# Reading a Carrier-Domain Surface: A Two-Helix Binder at the D-S-L Motif

The most distinctive residue of this site is a serine, set between an aspartate and a leucine. In carrier proteins, the serine of such a motif typically holds the phosphopantetheine arm. Around it lie a leucine-rich helix, a few basic residues, and a loop with an exposed aspartate. The target is a carrier domain-containing protein from Thalassobaculum, and the binder is a 64-residue minibinder. Both the complexes and the binding outcomes below were computed from models, not measured.

Target sequence: MSAERFETVCAVVAETLDVDRAEIDADTCSATLPLWDSLAHLMIINAVEKRFDIVLPRRDAYTVRNVGELAGLVDRQLATGA

Starting binder: SLEEALEELLEAAEAVSRAIRFLRRSGGPDPEVLRALEEMRPGLKAAVRAVIRRMEREEEEEEN

Computed backbone of the complex, before any changes:
């Protein structure tokens, strides 16, 4: 996983939640940011899919636990060419 | 399709969030307007959940 890809995922998350980029790291999740509720989670997935022009497997996308897992899922989807 | 409807609902939720943000940052929001927008969020959340549940049912029907 490239640092550039990880940074892009973090930027999308920060923009979607309207928080400072500095508040986002790989461990960021709903437990560390109350603004990240179930609706926000889906908004983040939608924004990531648009940014990378990909479709994430829905079950995997809905169950990622933090930004690091989300970035990993994105990286895997791009690697399969899907 | 349900997938297109979901995307549109998520875009609408983002637009509502942006409007709330602008009103808060403008420093002079009418409390009634801000409250009306904030009250939309639970409805959007419920609609998104309903669409997702329907999409999951259709996927199960196709697998069987």
């Amino acid at each position: 996983m490239s640092a550039e890809r990880f940074e892009t995922v973090c930027a999308v998350v920060a923009e979607t939640l309207d928080v400072d980029r500095a508040e986002i790291d790989a461990d960021t999740c709903s437990a560390t940011l109350p603004l990240w509720d179930s609706l926000a989670h889906l908004m983040i997935i939608n924004a990531v899919e648009k940014r990378f022009d990909i479709v994430l497997p829905r079950r995997d996308a809905y169950t990622v636990r933090n930004v690091g897992e989300l970035a990993g899922l994105v990286d895997r989807q791009l690697a399969t060419g899907a | 399709s349900l997938e297109e409807a979901l995307e549109e609902l998520l875009e609408a939720a983002e637009a509502v969030s942006r409007a709330i943000r602008f009103l808060r940052r403008s420093g002079g929001p009418d409390p009634e307007v801000l409250r009306a927008l904030e009250e939309m969020r639970p409805g959007l959340k419920a609609a998104v959940r309903a669409v997702i549940r329907r999409m999951e049912r259709e996927e199960e029907e196709e697998e069987n």

The serine is the target's S38, flanked by D37 and L39. In the starting model, two binder helices covered this region. On helix 1, L10 packed on L42, M43 and N46 of the target, A13 sat on L39 and M43, E7 and E11 paired with K50, and R21 and R25 paired with D18. On helix 2, R41 paired with D37, K45 hydrogen-bonded to S38, V48 lay on L39, I52 filled the space by L42 and Y62, and E59 paired with R58. Each candidate below changed the running best, which at first was this starting design.

## E to T at position 14

Binder residue E14, on helix 1, packed its charged side chain against the target's M43. The mutation put a shorter, uncharged threonine there.

This candidate is predicted to boost binding, and it became the running best. T14 made only a light contact with M43, so extra packing does not explain the gain. A likely reason is that a charge no longer sat against a nonpolar side chain.

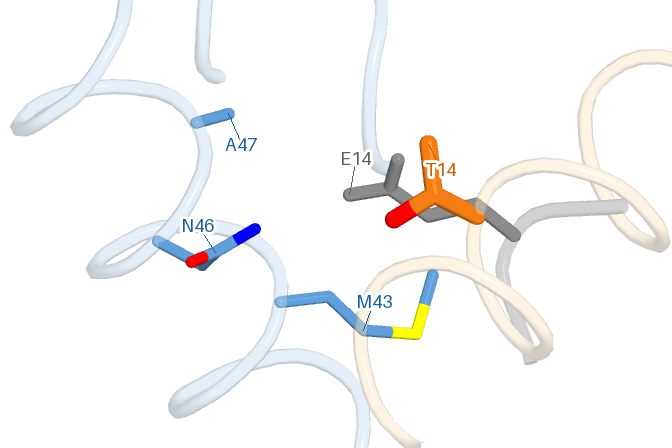
Close-up of E to T at position 14, with the old side chain in gray, the new one in orange, and target residues M43, N46 and A47 in blue. In every panel, a dashed line is a polar contact in that particular model; a bond that most other predictions lack is treated as absent in the text.

## L to V at 10, E to Q at 11, E to R at 59

Three contact residues changed together. L10 packed on the target's L42, M43 and N46; E11 hydrogen-bonded to N46 and paired with K50; E59, on helix 2, paired with R58.

The combination is predicted to diminish binding severely, so the running best stayed in place. The model gave no reliable placement, and the new contacts cannot be read. Two acids facing basic residues had been lost, one of them to an arginine that would meet R58 with like charge. That may have contributed, but the three effects cannot be separated.

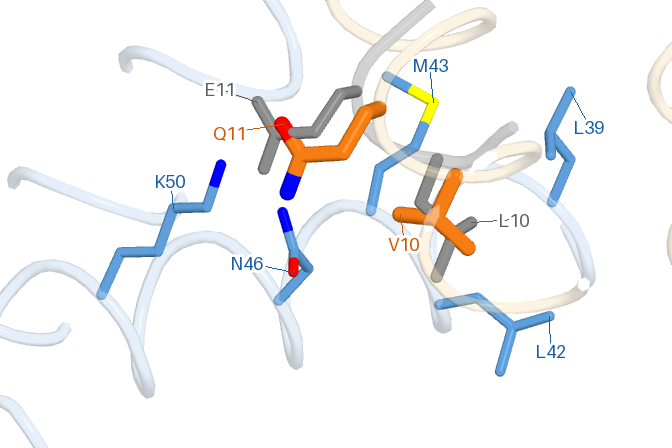
Close-up of L to V at position 10 and E to Q at position 11, with target residues L39, L42, M43, N46 and K50.

## R to K at position 41

On helix 2, R41 formed a salt bridge with the target's D37 and packed on L39. Lysine kept the positive charge on a different side chain.

Binding is predicted to diminish, and the mutation was not kept. K41 only grazed L39 and no longer paired with D37. Since the charge was unchanged, the likely difference is arginine's larger, flatter head group, which can pair with an acid while covering a neighbor.

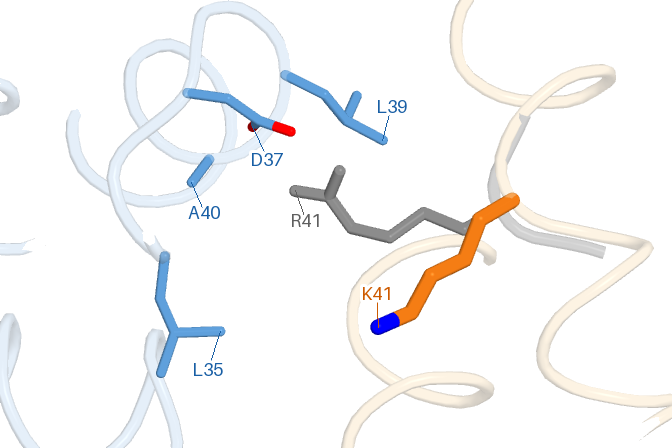
Close-up of R to K at position 41, with target residues L35, D37, L39 and A40.

## G to P at 27, P to N at 42

Neither binder residue had a steady contact with the target. G27 lay in the loop between the helices, and P42 lay within helix 2.

Together the mutations are predicted to boost binding by a large margin, and both were carried forward. The new residues still touched nothing, but contacts appeared elsewhere: the R18 side chain hydrogen-bonded to the backbone of E15, R25 did the same at D18, and R21 packed on L35. Proline stiffens a chain and fits poorly inside a helix, so moving it from helix to loop may have improved the binder's own shape. The pair was not split, so neither mutation can take the credit.

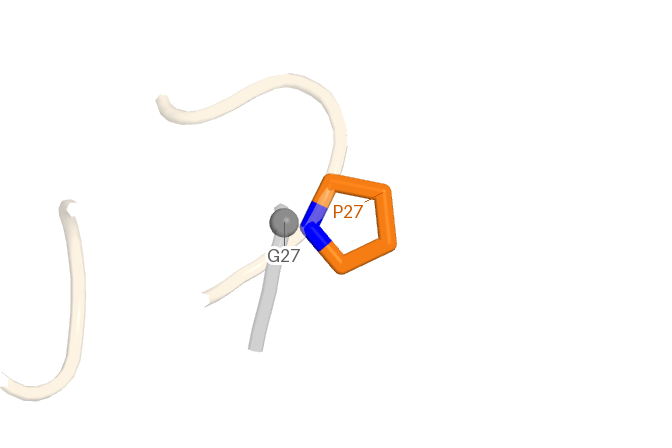
Close-up of G to P at position 27, with the old binder laid onto the new pose and no target residue close enough to be drawn.

## E to G at 11, R to E at 25, K to V at 45

E11 paired with the target's K50. R25 paired with D18 and hydrogen-bonded to its backbone. K45, now paired with D37, also packed on L39.

A severe loss of binding is predicted, and the running best was unchanged. No dependable pose emerged. All three mutations removed a charge that had faced its opposite, and E25 would set an acid against D18. This is a plausible cause, though it cannot be assigned to one position.

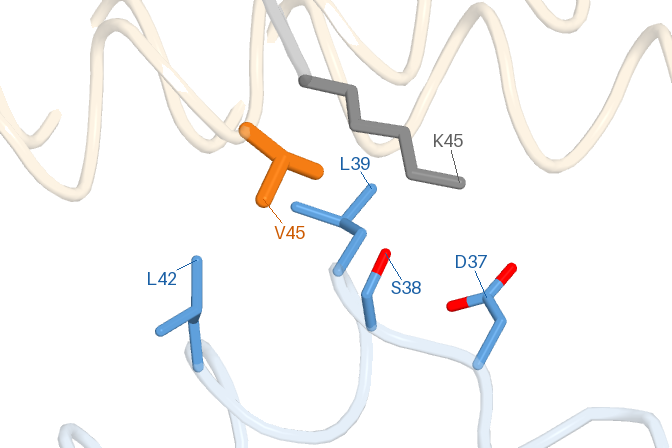
Close-up of K to V at position 45, with target residues D37, S38, L39 and L42.

## R to K at 18, N to P at 42, R to V at 49

R18 hydrogen-bonded to the backbone of the target's E15. N42 and R49, both on helix 2, had no steady target contact.

This candidate too is predicted to diminish binding greatly, and it was set aside. K18 only brushed E15. On helix 2, K45 exchanged its salt bridge with D37 for a hydrogen bond to S38, and V48 lost its packing on L39. Returning proline to the helix may have disturbed that side of the interface, but the other two mutations could have contributed.

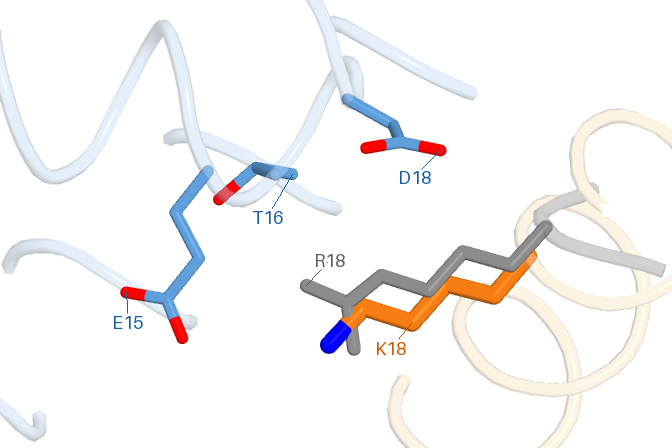
Close-up of R to K at position 18, with target residues E15, T16 and D18.

## R to A at 21, V to I at 48, I to V at 52

R21 was heavily engaged: it paired with the target's D18, hydrogen-bonded to the backbone of L17, and packed on L17, D18 and L35. V48 packed on L39, and I52 on L42 and Y62.

The trio is predicted to diminish binding sharply, and the running best held. The binder shifted on the surface. A21 rested on E15, I48 still covered L39, and V52 only skimmed L42. T14 gained contacts with N46 and A47, and the L10 backbone hydrogen-bonded to N46, but A13 lost L39 and M43, and R18 lost E15. Alanine can neither pair with D18 nor reach as far as arginine, a probable but not isolated cause.

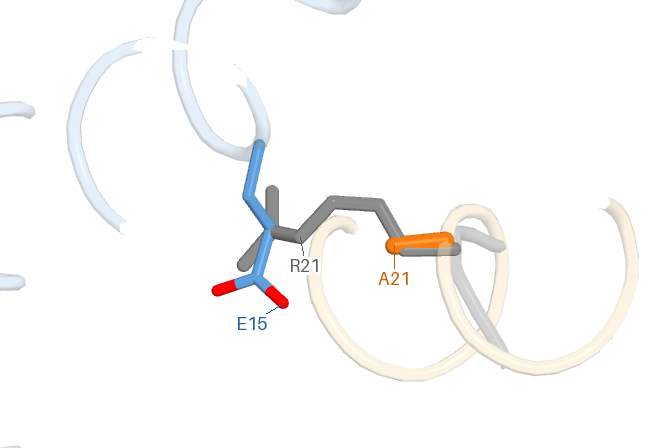
Close-up of R to A at position 21, with the old binder laid onto the new pose and target residue E15.

## E to R at 4, R to K at 18, E to K at 38

E4 and E38 had no steady contact with the target. R18 again supplied the hydrogen bond to the backbone of E15.

Predicted binding was essentially unchanged, and the running best was kept. K18 made light contacts with E15, T16 and D18 without the hydrogen bond. The contacts do not explain why that loss went unpunished. Lysine may be tolerable here, or the two distant charge changes may have offset a cost.

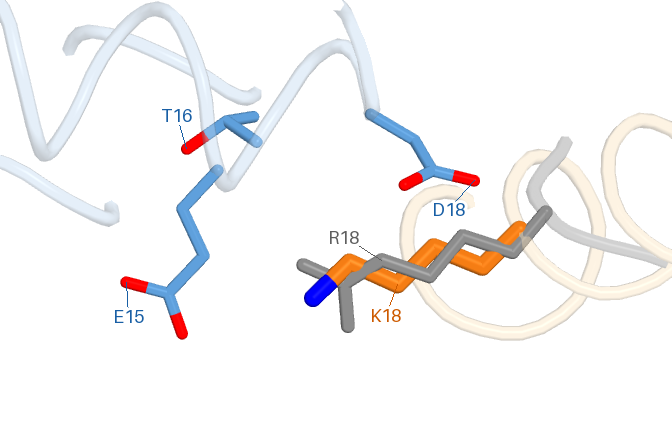
Close-up of R to K at position 18, in the candidate that also changed positions 4 and 38, with target residues E15, T16 and D18.

## E to I at 7, R to K at 21, K to V at 45

E7 made a slight contact with the target's N46. R21 held D18, L17 and L35, while K45 paired with D37 and packed on L39.

The model predicted a steep drop in binding, and none of the mutations was retained. It offered no trustworthy arrangement of the new side chains. Valine could not replace K45's charge opposite D37, which may be part of the reason, but the shares of the three mutations remain unknown.

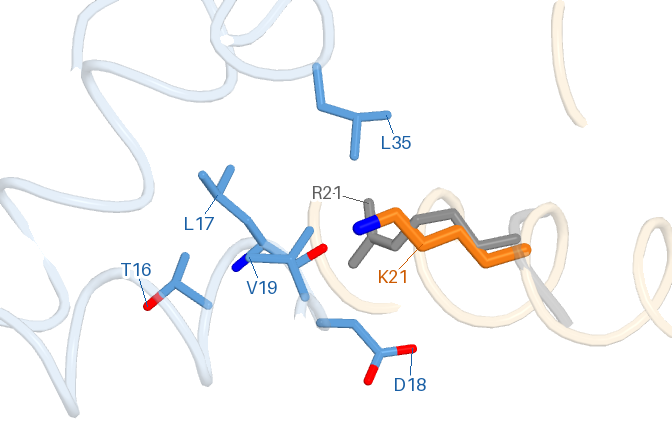
Close-up of R to K at position 21, with the variant laid onto the earlier pose and target residues T16, L17, D18, V19 and L35.

## T to M at 14, R to Y at 25

T14 lightly touched the target's T16 and M43. R25 paired with D18 and hydrogen-bonded to its backbone.

This pair is predicted to diminish binding by a wide margin, leaving the running best as it was. M14 did pack on M43, but Y25 only grazed D18. R18 also lost its bond to E15, and R21 its packing on L35. Tyrosine carries no positive charge to pair with D18, which may outweigh the added packing at position 14, though the two were not tested apart.

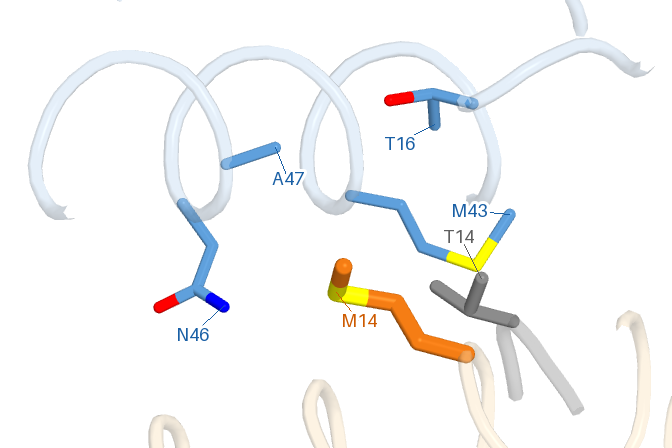
Close-up of T to M at position 14, with target residues T16, M43, N46 and A47.

## E to S at 7, E to D at 11, K to A at 45

E7 barely met the target's N46, E11 paired with K50, and K45 paired with D37 while packing on L39. All three side chains became shorter.

The combination is predicted to boost binding, and all three mutations entered the running best. S7 hydrogen-bonded to N46 and K50. D11 kept the salt bridge with K50 and hydrogen-bonded to N46. A45 still packed on L39, though its link to D37 was gone. The new polar contacts around N46 and K50 are a reasonable explanation, with no single mutation isolated.

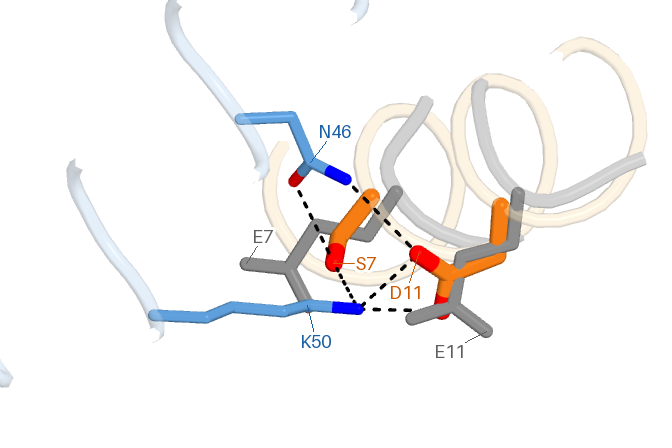
Close-up of E to D at position 11 and E to S at position 7, with target residues N46 and K50.

## A to V at position 45

A45 was the small residue lying against the target's L39. Valine is also nonpolar, but bulkier.

This single mutation is predicted to diminish binding severely, and alanine stayed. V45 still packed on L39, yet R21, on the other helix, lost its hydrogen bond to the D18 backbone and its packing on L35. Valine's extra bulk may have pushed the helices slightly out of place.

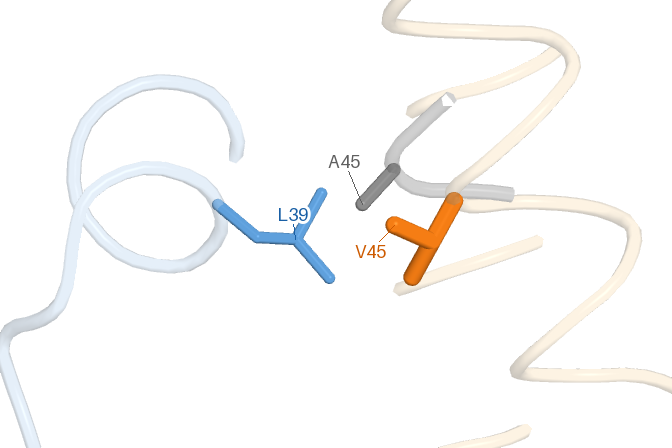
Close-up of A to V at position 45, with target residue L39.

## A to M at 13, A to V at 45

A13 packed on the target's L39 and M43, and A45 on L39. Both small residues were enlarged.

Here too the prediction is a large loss of binding, and the running best did not change. Both new side chains kept their predecessors' contacts. R21 packed on D18 but lost its backbone hydrogen bond there and its contact with L35, and R18 lost its bond to E15. Crowding is a fair inference, but V45 alone had already been predicted to be very costly, so the effect of M13 is unclear.

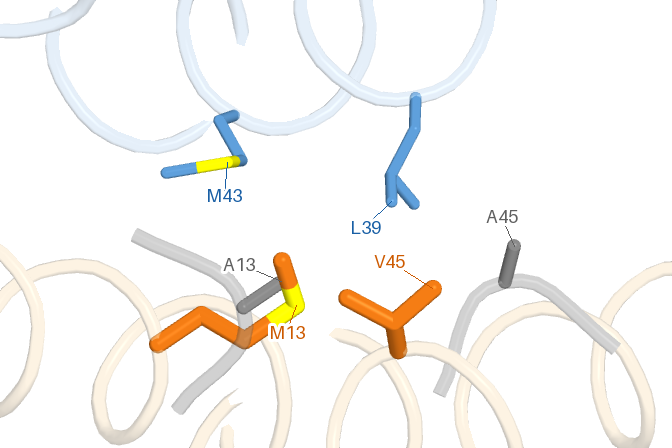
Close-up of A to M at position 13 and A to V at position 45, with target residues L39 and M43.

## L to T at 10, R to H at 21, E to F at 56

L10 packed on the target's L42, M43 and N46. R21 hydrogen-bonded to the backbone of D18 and packed on L35. E56 had no steady contact.

Binding is predicted to diminish drastically, and the candidate was dropped. Its pose was too uncertain to interpret. Threonine is smaller and more polar than leucine, a poor match for L42 and M43, but the histidine and phenylalanine may have mattered as well.

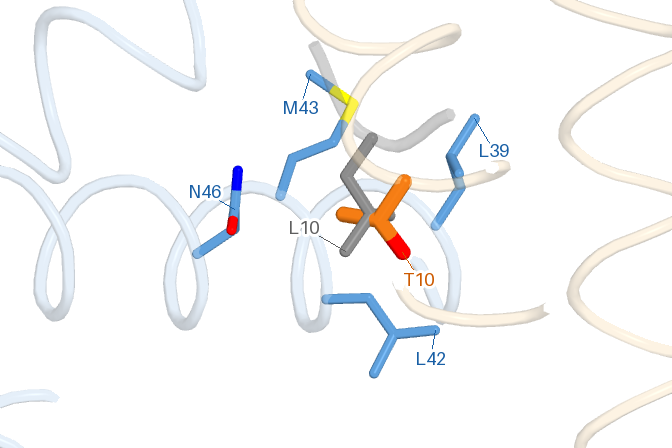
Close-up of L to T at position 10, with target residues L39, L42, M43 and N46.

## A to V at 13, A to R at 45, R to F at 49

A13 covered the target's L39 and M43, A45 covered L39, and R49 had no steady target contact.

The three are predicted to diminish binding heavily, so the running best survived. F49 gained packing on S38 and L39, and R45 stayed on L39, but V13 kept only M43. R18 lost E15, and R21 lost L35 and its hydrogen bond at D18. Three larger or bulkier side chains near L39 may have crowded the interface, with no way to rank them.

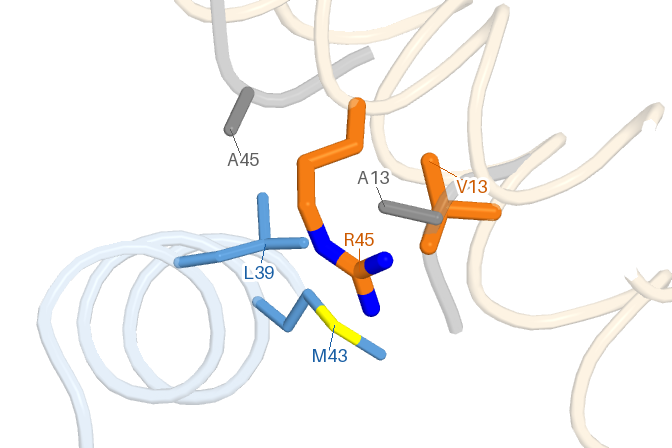
Close-up of A to V at position 13 and A to R at position 45, with target residues L39 and M43.

## A to Q at 13, E to Q at 56

A13 again lay on the target's L39 and M43. E56 touched nothing steadily.

Much weaker binding is predicted, and neither mutation was adopted. The modeled placement was not secure enough to show new contacts. A polar amide suits L39 and M43 poorly, so position 13 is the likelier source, though position 56 cannot be excluded.

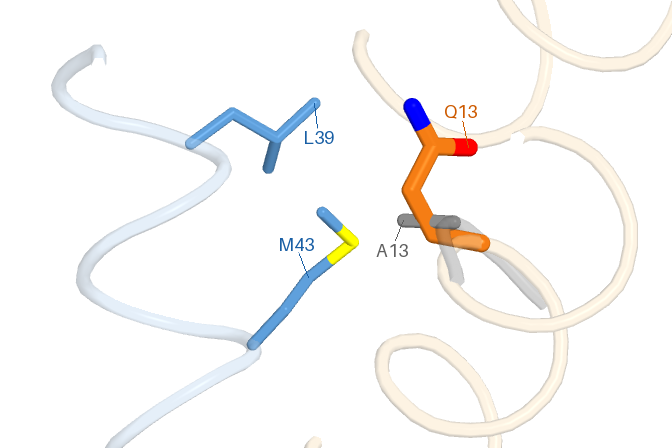
Close-up of A to Q at position 13, with target residues L39 and M43.

## E to R at 4, M to I at 55, E to R at 60

E4 and E60 had no steady target contact, and M55 only lightly touched the target's R58.

Together these mutations are predicted to boost binding, and all three were carried forward. The direct contacts hardly explain it: I55 touched R58 as lightly as before, and both arginines remained free. The target carries more acidic than basic residues, so exchanging two acids for bases may have helped at longer range. That remains tentative, because E to R at position 4 had earlier been part of a candidate with no predicted change.

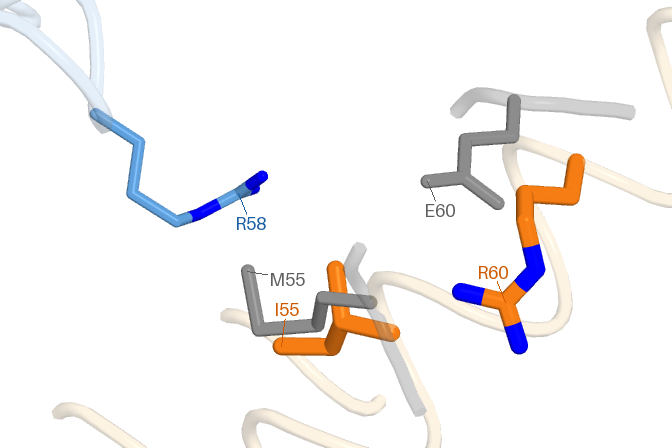
Close-up of M to I at position 55 and E to R at position 60, with target residue R58.

## L to T at 10, D to Y at 11, I to L at 52

L10 packed on the target's L42, M43 and N46. D11 hydrogen-bonded to N46 and paired with K50. I52 packed on L42 and Y62.

The candidate is predicted to diminish binding severely, and the running best remained. No reliable pose was available. Tyrosine has no acid to pair with K50, and threonine offers less nonpolar surface than leucine; either could have contributed.

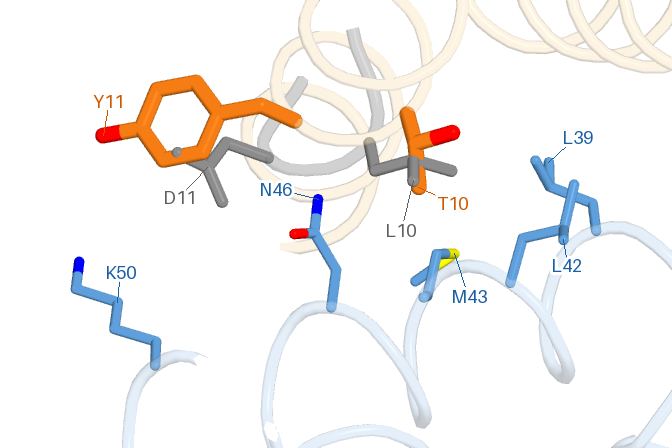
Close-up of L to T at position 10 and D to Y at position 11, with target residues L39, L42, M43, N46 and K50.

## L to Y at 6, I to L at 52

L6 made a slight contact with the target's Y62, while I52 packed on L42 and Y62.

The pair is predicted to diminish binding, plainly but less drastically than many others, and it was not kept. Y6 lightly touched L42 and R58, and L52 kept Y62 but lost its packing on L42. E3 gained a salt bridge with R58, and E56 a hydrogen bond to Y62. These polar gains apparently did not make up for the weaker nonpolar fit.

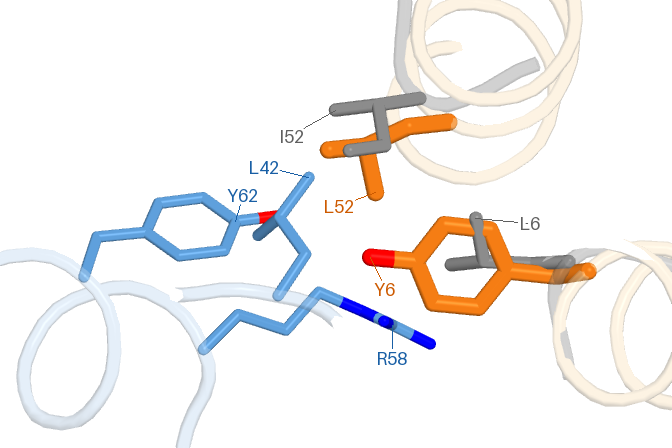
Close-up of I to L at position 52 and L to Y at position 6, with target residues L42, R58 and Y62.

## The resulting design

The overall best was the candidate that added R4, I55 and R60 to the earlier gains: S7, D11, T14, P27, N42 and A45. It is predicted to bind far better than the starting design, with a confidently modeled interface.

Final binder: SLERALSELLDAATAVSRAIRFLRRSPGPDPEVLRALEEMRNGLAAAVRAVIRRIEREEREEEN

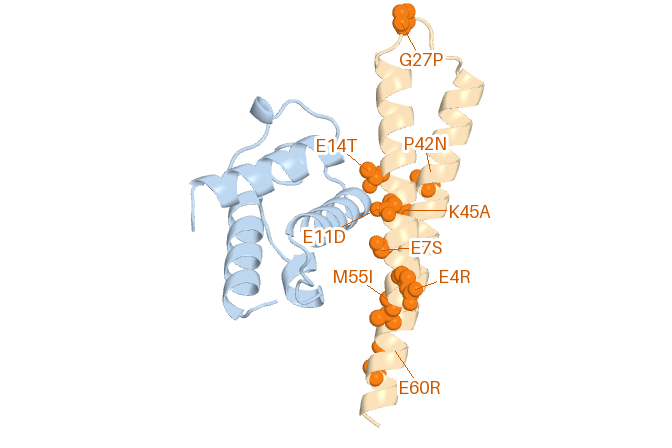
The whole final complex, with the target in pale blue, the binder in pale orange, and side chains that differ from the start shown as orange spheres.

## What this target wants from a binder

The predictions favor a compact nonpolar center framed by well-placed charges. L10 and I52 cover L42 and its neighbors, and every candidate that changed either one was predicted to bind less well, though always alongside other mutations. Near L39, small residues look best. At position 45, alanine was favored as part of a group, and valine was predicted to be very costly on its own. At position 13, every replacement for alanine came in a poorly predicted group, so keeping it is prudent rather than proven.

Around the center, charge should answer charge. R41 is the clearest case: it pairs with D37 and covers L39, and lysine alone was predicted to be worse. R21 and R25 serve the D18 region, and all their replacements fell in strongly disfavored groups. R18 may be more forgiving, since one group containing lysine there was predicted to be neutral. Near N46 and K50, the predictions favor S7 and D11, short polar or acidic side chains. An acid at position 59 suits R58. At position 14, uncharged threonine was favored over glutamate.

Residues away from the interface deserve attention too. The combination of P27 and N42 was predicted to help greatly without either touching the target. The main things to avoid are bulk at position 45, lost or reversed charges opposite D18, D37 and K50, and polar replacements in the nonpolar center. A new contact is not enough if it disturbs the others.